# Designing a minibinder against a DUF177 domain-containing protein

Acidic side chains, hydrophobic side chains and loop backbone lie close together at this site, and each makes different demands on a partner. Burying a nonpolar patch is favorable, but burying a neighboring charge without a counterpart is costly. The target was a DUF177 domain-containing protein from the PVC group, and the binder was a 63-residue helical miniprotein that met it mainly through helix 3.

Target sequence: MSGEEAKLLVDVARLAPEGEELTGEADIIDLDEEFVKPFGGVRYRLKAQLFGNELLVRGHLEQDFTLVCSRCDRDFDTTISVDDFTVSCEVPANAENVDLTTDARECIILALPSYPLCDEACPGLPQRKEVPEDDRWNALDGLKV

Starting binder: NSSEEEEFEKYMEILKRLAEILSPEEFKKAFREILKETGLPRRYRFELYRFYLEWIKRRRRRN

In silico complex, binder last:
């Protein structure tokens, strides 16, 4: 609603004593470039618990990306998942919310593979067959593959 | 190609130097301009981008 970025907030002022499960989606990834393109928001399922003044948040994050395969150069869609997202922070006594946006964003970005592969068994760039000495198999006019 | 590989190596060295001397915001801008202007094949641009992605990760990593 605001003109600002979406945020991932924990309402610590109203957090149940036993903690709460937080699920949702937030469009918080700030990296969108030729070789790394997010789509959709970060999906999260987190448990937030307050122990005295210490907030502990643990759980799962995932984000869809279109990445580029390091072996064959094809674009491919994949989901980057983190099952062990964890934040522990001290909460000021009068705080309404704790903002996890930066922590979640950084967690996902740090999980991006440095050498993405479209398939673990990717054979690499396809070998383009040059014109064989007999190309009559290719009945199509002038086109070679 | 030997010529393209040579040009790639020059850009990689430039990026390494710039990453050391520029502020993070200046380096981001420099990287974007370099990637737009290189004329290198996609595979070499991807190698430059891998360097940049690792630089991003280092800045964001908390020890």
């Amino acid at each position: 609603m605001s003109g600002e970025e979406a945020k991932l907030l924990v309402d610590v002022a109203r957090l149940a004593p036993e903690g709460e499960e937080l699920t949702g989606e937030a469009d918080i990834i700030d990296l969108d470039e030729e070789f790394v393109k997010p789509f959709g928001g970060v999906r999260y399922r987190l448990k937030a618990q307050l122990f005295g003044n210490e907030l502990l948040v643990r759980g799962h994050l995932e984000q869809d990306f279109t990445l580029v395969c390091s072996r064959c150069d094809r674009d491919f869609d994949t989901t980057i998942s983190v099952d062990d997202f964890t934040v522990s922070c001290e909460v000021p006594a009068n705080a309404e919310n704790v903002d996890l946006t930066t922590d979640a964003r950084e967690c996902i970005i740090l999980a991006l593979p440095s050498y993405p592969l479209c398939d673990e068994a990717c054979p690499g760039l396809p070998q383009r067959k040059e014109v064989p000495e007999d190309d009559r198999w290719n009945a199509l006019d002038g086109l070679k593959v | 190609n030997s010529s393209e590989e040579e040009e790639f190596e020059k850009y990689m060295e430039i990026l390494k130097r710039l990453a050391e001397i520029l502020s993070p915001e200046e380096f981001k801008k420099a990287f974007r301009e370099i990637l737009k202007e290189t004329g290198l094949p996609r595979r070499y641009r991807f190698e430059l981008y891998r360097f940049y992605l690792e630089w991003i990760k280092r800045r964001r990593r908390r020890n």

All structures, and all gains or losses in binding, were computed rather than measured. Each variant was built from the best design up to that point, called the parent sequence, and compared with it.

## 1. R43K and R50P

Versus the parent sequence, this helix 3 variant was probably the weaker binder. Binder R50 had hydrogen-bonded to target S70 and rested against Y115, while binder R43 only grazed target D73. The variant could not be placed reliably on the target. Proline lacks a backbone NH and tends to distort helices, making it the likelier culprit.

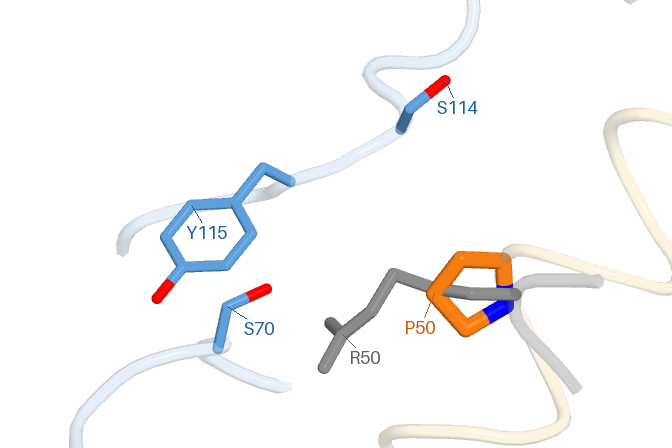
R50P laid onto the parent's pose near target S70, S114 and Y115, with the old side chain gray, the new one orange and target residues blue. Throughout, dashed lines are the polar contacts of just the one model drawn; some don't hold up in repeat predictions, and the text doesn't count them.

## 2. R42K, R45Q, Y49F and E54D

With these helix 3 replacements in place, predicted binding fell sharply. Binder R42 had paired with target D75 and the D73 backbone, while binder R45, Y49 and E54 had bonded to target E34, E33 and S114, respectively. No dependable pose emerged. Although conservative, each replacement shortened or removed a polar group, and the losses may have added up.

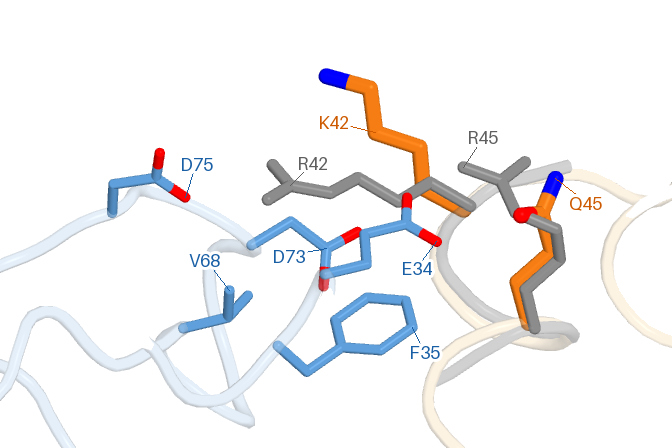
R42K and R45Q laid onto the parent's pose near target E34, F35, D73 and D75.

## 3. R42Q, E54K, I56L and R60K

Following these helix 3 replacements, the binder was expected to hold the target far less tightly. Glutamine could not reproduce binder R42's salt bridge to target D75, and lysine shortened binder R60, which had reached target D30. Binder E54 had bonded to target S114, and I56 was marginal. With the variant's placement uncertain, blame could not be apportioned.

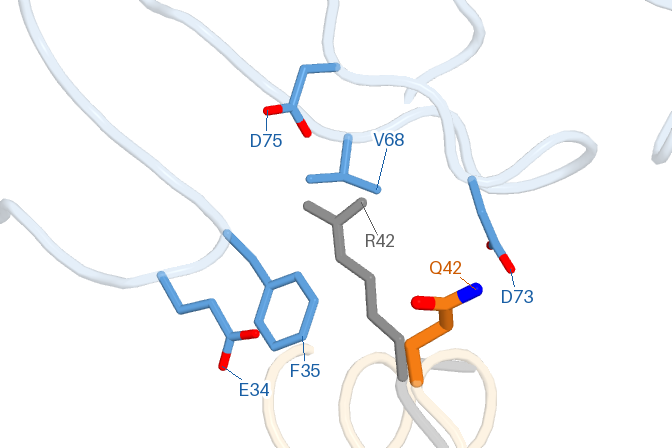
R42Q laid onto the parent's pose near target F35, V68, D73 and D75.

## 4. R45F and R50T

This helix 3 pair was predicted to be strongly affinity-reducing. Phenylalanine removed the charge with which binder R45 had met target E34, and threonine was probably too short to copy binder R50's contacts with target S70 and Y115. The model settled on no convincing arrangement.

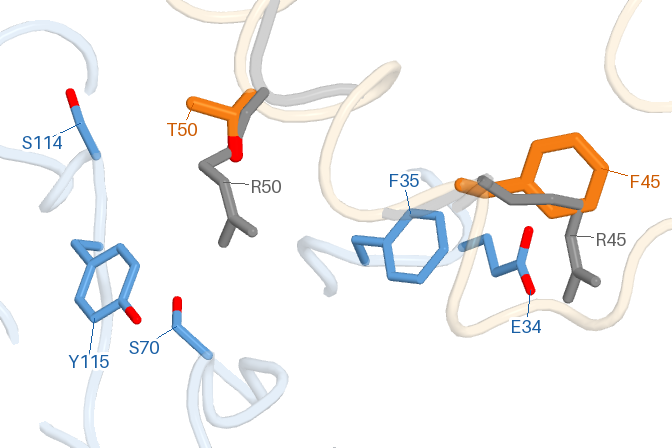
R45F and R50T laid onto the parent's pose near target E34, F35, S70 and Y115.

## 5. R50Q, K57L and R60Y

Carrying these helix 3 replacements, the variant was modelled as binding much more loosely. Binder R50 had bonded to target S70, binder K57 to the target's L112 backbone, and binder R60 to target D30. The new contacts could not be resolved. Removing so many long, basic side chains beside an acidic surface may have been too costly.

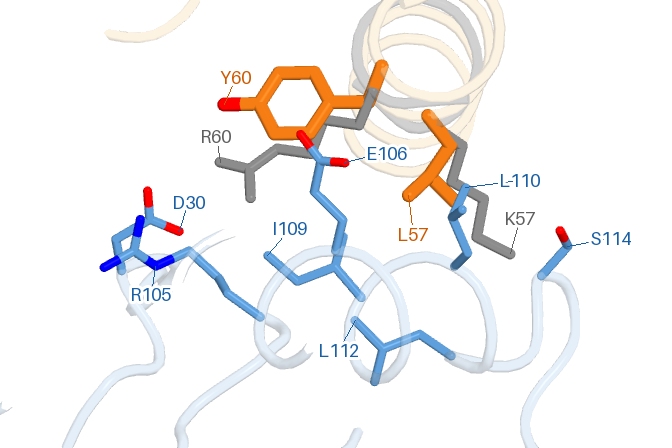
K57L and R60Y laid onto the parent's pose near target D30, E106, L110 and L112.

## 6. L35F, R42D and R62F

This variant was probably a far weaker binder than the parent sequence, and its position on the target was undetermined. Binder L35 in helix 2 and R62 in the terminal loop had contributed little contact. R42D put a negative charge where arginine had engaged target D73 and D75, so repulsion was a plausible cause.

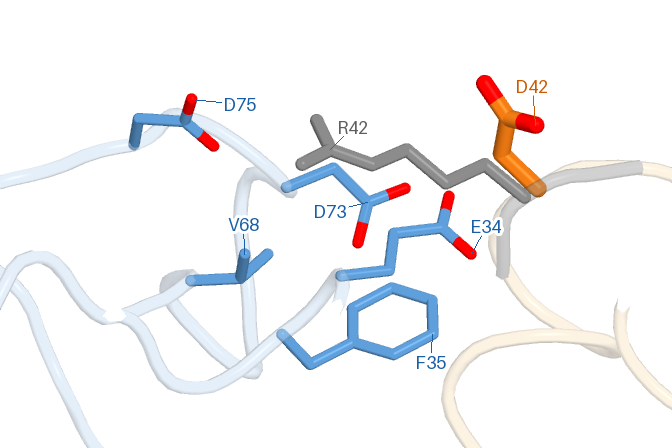
R42D laid onto the parent's pose near target E34, D73 and D75.

## 7. F46A, R50I, E54K and K57V

With these helix 3 replacements, predicted binding rose greatly, and the variant became the parent sequence.

The pose shifted. Binder A46 kept contact with target F35 and V68 but gave up the phenylalanine's reach to S70 and P116. Binder I50 lay against target V36 and P116 instead of S70 and Y115. Binder K54 retained the hydrogen bond to target S114, lay along L110 and L112, and took over the bond to the L112 backbone formerly made by binder K57. Binder V57 met target E106, I109 and L110. Elsewhere, binder R43 engaged target S70 and D73, while binder R45 lost its salt bridge to target E34.

Smaller, nonpolar side chains may have let the helix seat better on the hydrophobic patches. No replacement could be credited alone, and E54K had also appeared in the much poorer variant 3.

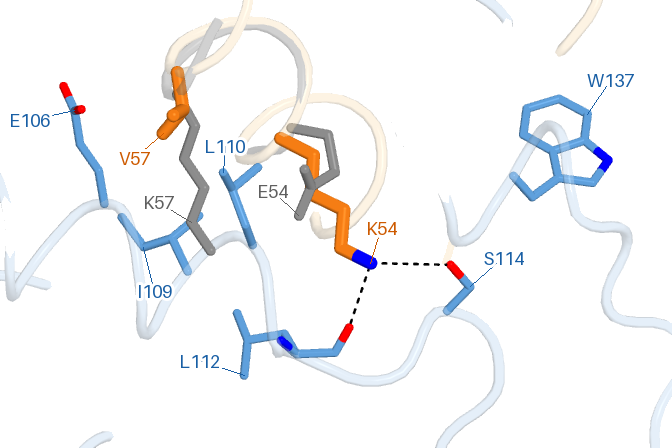
E54K and K57V near target E106, I109, L110, L112 and S114, with the old binder laid onto the new pose.

## 8. L35M, P41V, R42M and Y44K

Following these replacements, the binder was expected to bind less tightly. Binder M42 touched target F35 and V68 but lost arginine's salt bridges to E34 and D75 and its bond to the D73 backbone. That probably outweighed the contact binder M35 gained with target F35. Neither V41, in the loop before helix 3, nor K44 engaged the target steadily.

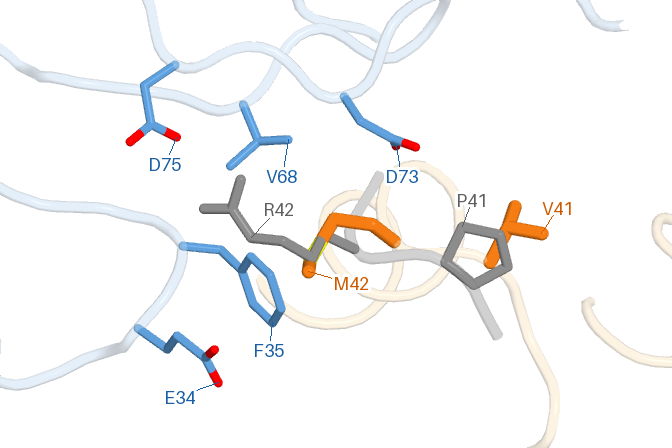
R42M and P41V near target E34, F35, V68, D73 and D75.

## 9. I50A, K54N and R60V

The computed effect of this helix 3 set was strongly affinity-reducing, and no trustworthy pose remained. Alanine offered less surface than binder I50 to target V36 and P116. Asparagine was probably too short to follow binder K54 along target L110 and L112 to S114, and valine could not keep binder R60's salt bridge, by then with target E106.

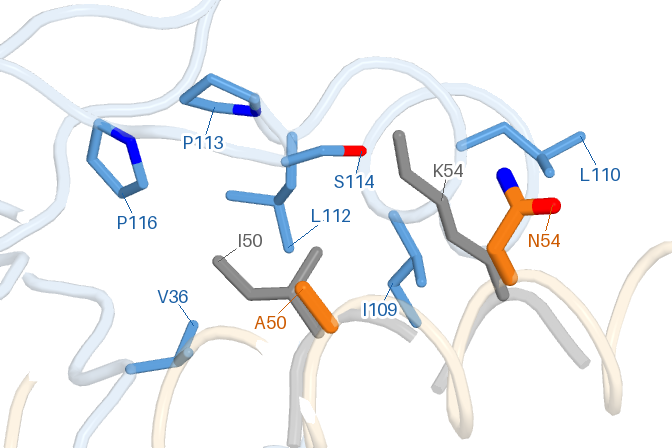
I50A and K54N near target V36, L110, L112, S114 and P116.

## 10. L35T and R43K

This variant was predicted to bind more loosely. Binder K43 kept the backbone hydrogen bond with target D73 but lost the salt bridge to it and the contact with R71, suggesting that charge alone could not substitute for arginine's broad guanidinium group. Binder T35 made no lasting contact, and binder Y49 lost touch with target F35.

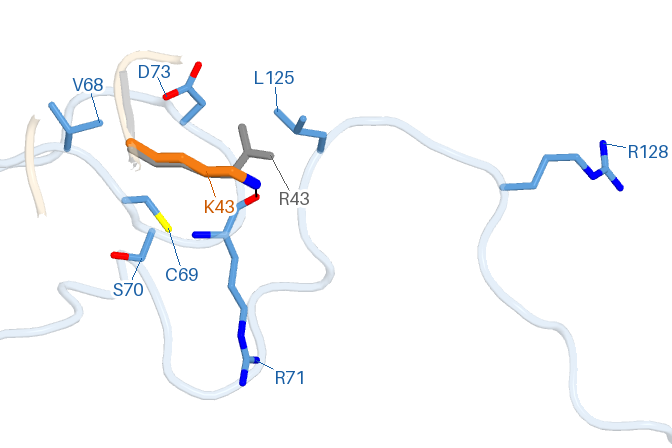
R43K near target S70, R71 and D73.

## 11. R43Y, R45S, K54R and R61I

Against the parent sequence, this helix 3 variant was probably the weaker binder. In a shifted pose, binder Y43 reached target L125 and R128 but made no salt bridge to D73. Binder R54 bonded to the target's L110 backbone instead of L112 and S114. Binder I61 gave up the salt bridge to target E106, while binder S45 still touched target F35. New contacts from helix 1 apparently did not compensate.

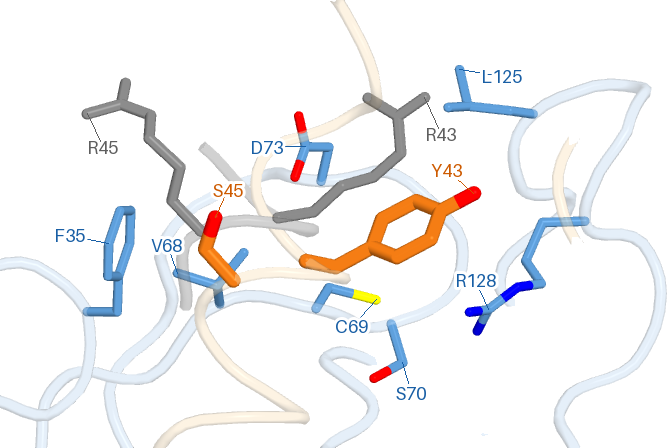
R43Y and R45S near target F35, S70, D73, L125 and R128.

## 12. R43E, R45N, R58Y and R60Q

With these helix 3 replacements, modelled binding dropped steeply. Binder E43 placed a like charge beside target D73, and binder Q60 lost the salt bridge to target E106. Binder N45 stayed against target F35, and binder Y58 gained contact with target L110. Poorer charge complementarity at both ends of the helix was the likely cost.

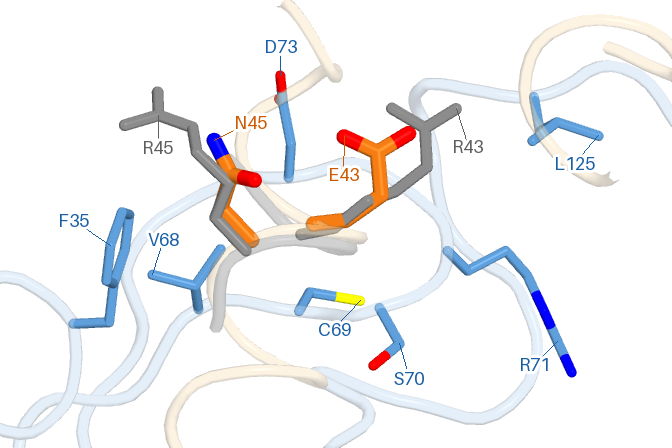
R43E and R45N near target F35, S70 and D73.

## 13. R43Q, L53M, R58F and R61K

After these helix 3 replacements, the binder was expected to bind far less tightly. Binder Q43 lost the salt bridge to target D73, although binder R42 picked one up. Binder M53 added target V36 to its L31 contact, binder K61 kept the pairing with target E106, and F58 made no steady contact. These modest changes did not explain the size of the drop.

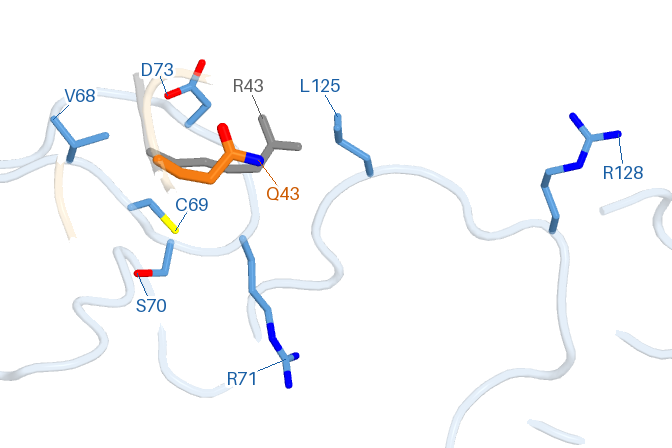
R43Q near target S70, R71 and D73.

## 14. P24L and E47N

This pair was predicted to be affinity-enhancing and was carried forward. Binder N47, in helix 3, hydrogen-bonded to target S70 and lay against Y115 just as glutamate had. Position 24, in helix 2, stayed off the interface, and binder I50 lost contact with target V36. The contacts did not explain the gain, though shedding a negative charge near an acidic target may have helped.

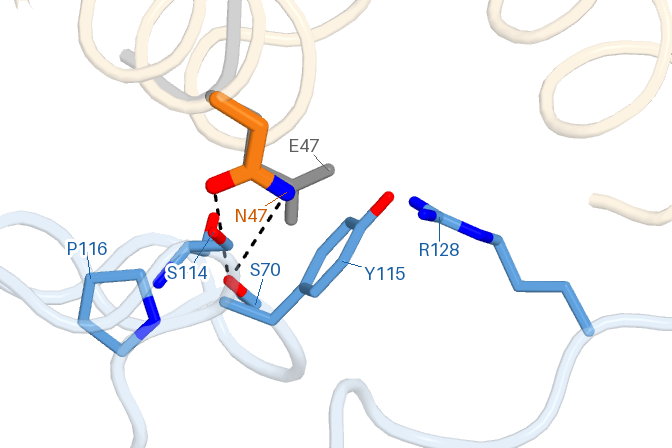
E47N near target S70 and Y115.

## 15. L35R and R61W

This variant was predicted to bind about as well as the parent sequence, which was retained. Binder W61 traded a salt bridge with target E106 for a hydrogen bond and added contact with L110. Binder R35 left target F35 to pair with E33, while binder R32 and R42 lost salt bridges to target E33 and E34, respectively. Gains and losses appeared to cancel.

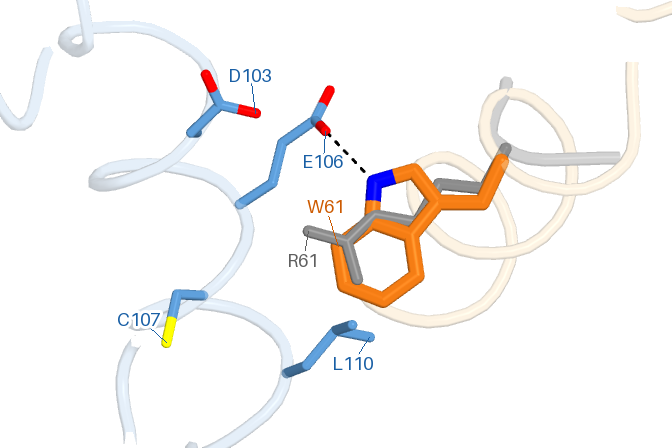
R61W near target E106 and L110.

## 16. S2P, W55E and R59K

This variant was probably the stronger binder, and it became the parent sequence. None of these positions, at the start of helix 1 and in helix 3, touched the target steadily before or after. Binder R32, L35 and R58 even lost contacts. The interface offered no explanation, so any benefit may have come through the binder's own fold.

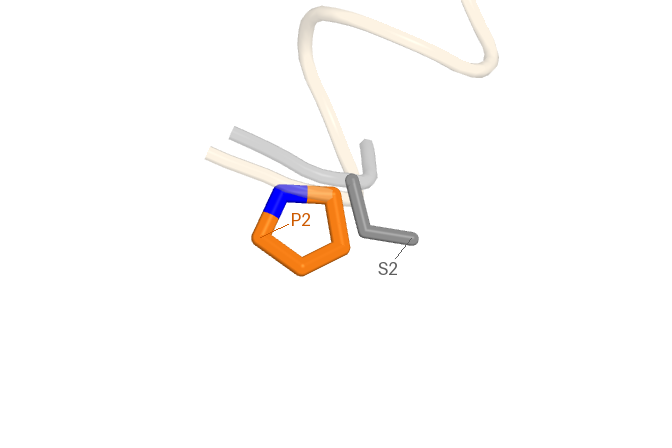
S2P, with no target residue close enough to be drawn.

## 17. R42K, N47Y, L53Y and R61Y

With these helix 3 replacements, predicted binding fell a long way. The pose shifted, and binder K42 kept the salt bridge to target D75 but lost its bonds to E34 and the D73 backbone. Binder Y47 gave up the hydrogen bond to target S70 while reaching A139 and L143. Binder Y53 left target V36 for D30 and I109, and binder Y61 hydrogen-bonded to target E106. The added bulk may have unseated the helix, since binder A46 also lost target V68.

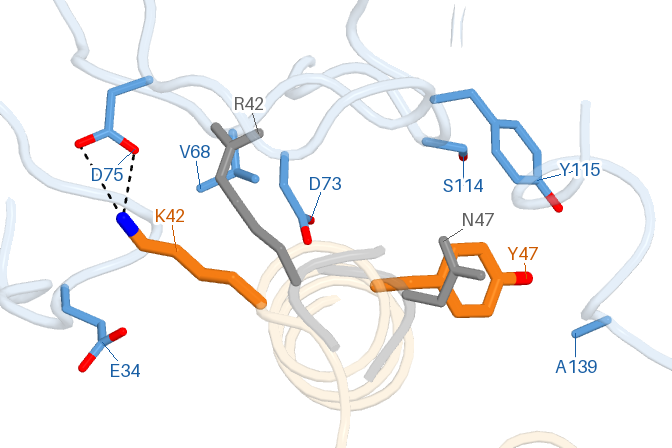
R42K and N47Y near target E34, D73, D75 and Y115, with the old binder laid onto the new pose.

## 18. R43I and R45K

Following this helix 3 pair, the binder was expected to bind less tightly. Binder I43 still touched target S70 and D73 but lost the polar bonds to D73 and the contact with R71. Binder R42 switched a salt bridge from target E34 to D73. Since binder K45 preserved the contact with target F35, R43I was the likelier cause.

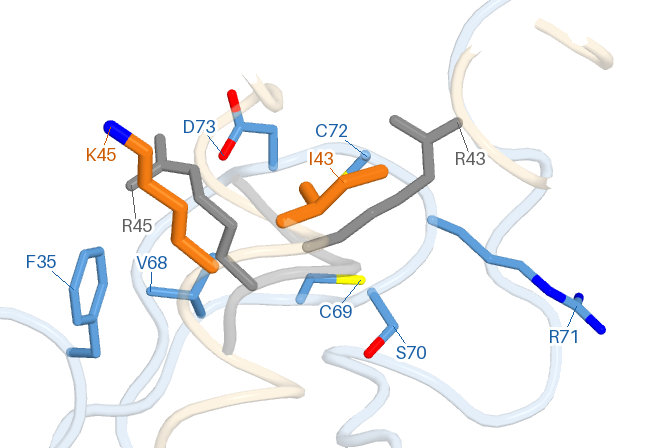
R43I and R45K near target F35, S70, R71 and D73.

## 19. Y49E and R61M

These helix 3 replacements were computed to be affinity-neutral and were not carried forward. Binder E49 hydrogen-bonded to the backbone of target E34, F35 and V36, perhaps offsetting its closeness to the like-charged E33. Binder M61 exchanged the salt bridge with target E106 for contact with L110, and binder R45 took over target E34 from binder R42.

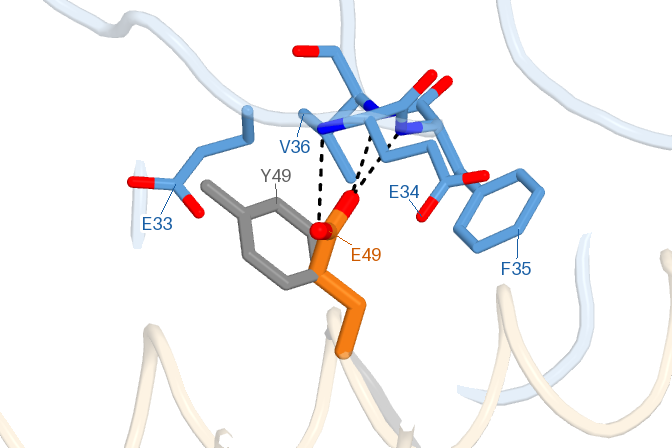
Y49E near target E33, E34, F35 and V36, with the old binder laid onto the new pose.

## The resulting design

Variant 16 was the best overall, with a confidently modelled interface and far better predicted binding than the start. It carried S2P, P24L, F46A, E47N, R50I, E54K, W55E, K57V and R59K.

Final binder: NPSEEEEFEKYMEILKRLAEILSLEEFKKAFREILKETGLPRRYRANLYIFYLKEIVRKRRRN

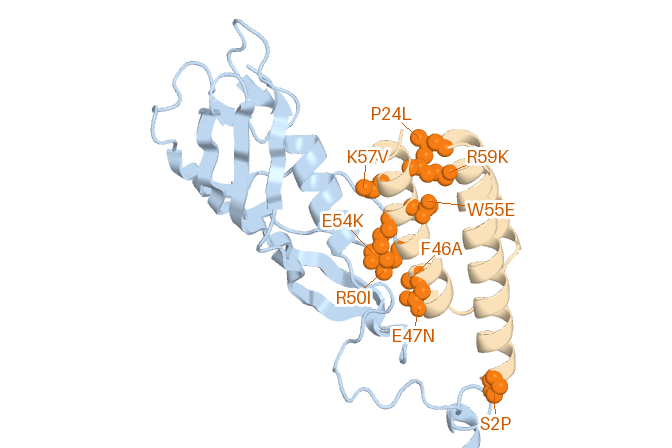
The final complex, with the target pale blue, the binder pale orange and side chains that differ from the start as orange spheres.

## What this target wants from a binder

The predictions favored a helix with a largely nonpolar contact face and basic residues at its ends. Replacements were always tested in groups, so preferences at single positions remain inferences.

At one end, they favored arginine at binder 42, for target E34, D75 and the D73 backbone, and at binder 43, for target S70, R71 and D73. Every variant that replaced either fared worse, even with lysine.

Along the face, they favored a small residue at binder 46 against target F35 and V68, and aliphatic residues at binder 50, 53 and 57 against target P116, L31/V36 and I109/L110, respectively. Asparagine at binder 47 suited target S70, and lysine at binder 54 combined contact along target L110 with hydrogen bonds to the L112 backbone and S114. Binder R45 and Y49 covered target F35, and binder F8 met target Y115. Positions 35, 49 and 61 accepted different chemistry when other contacts were available.

The predictions argued against acidic residues facing target D73 and D75, proline within the contact helix, and several bulky aromatics added together. They also counselled caution with binder R60: although it was not among the final design's main contacts, every variant that replaced it was predicted to bind far more weakly.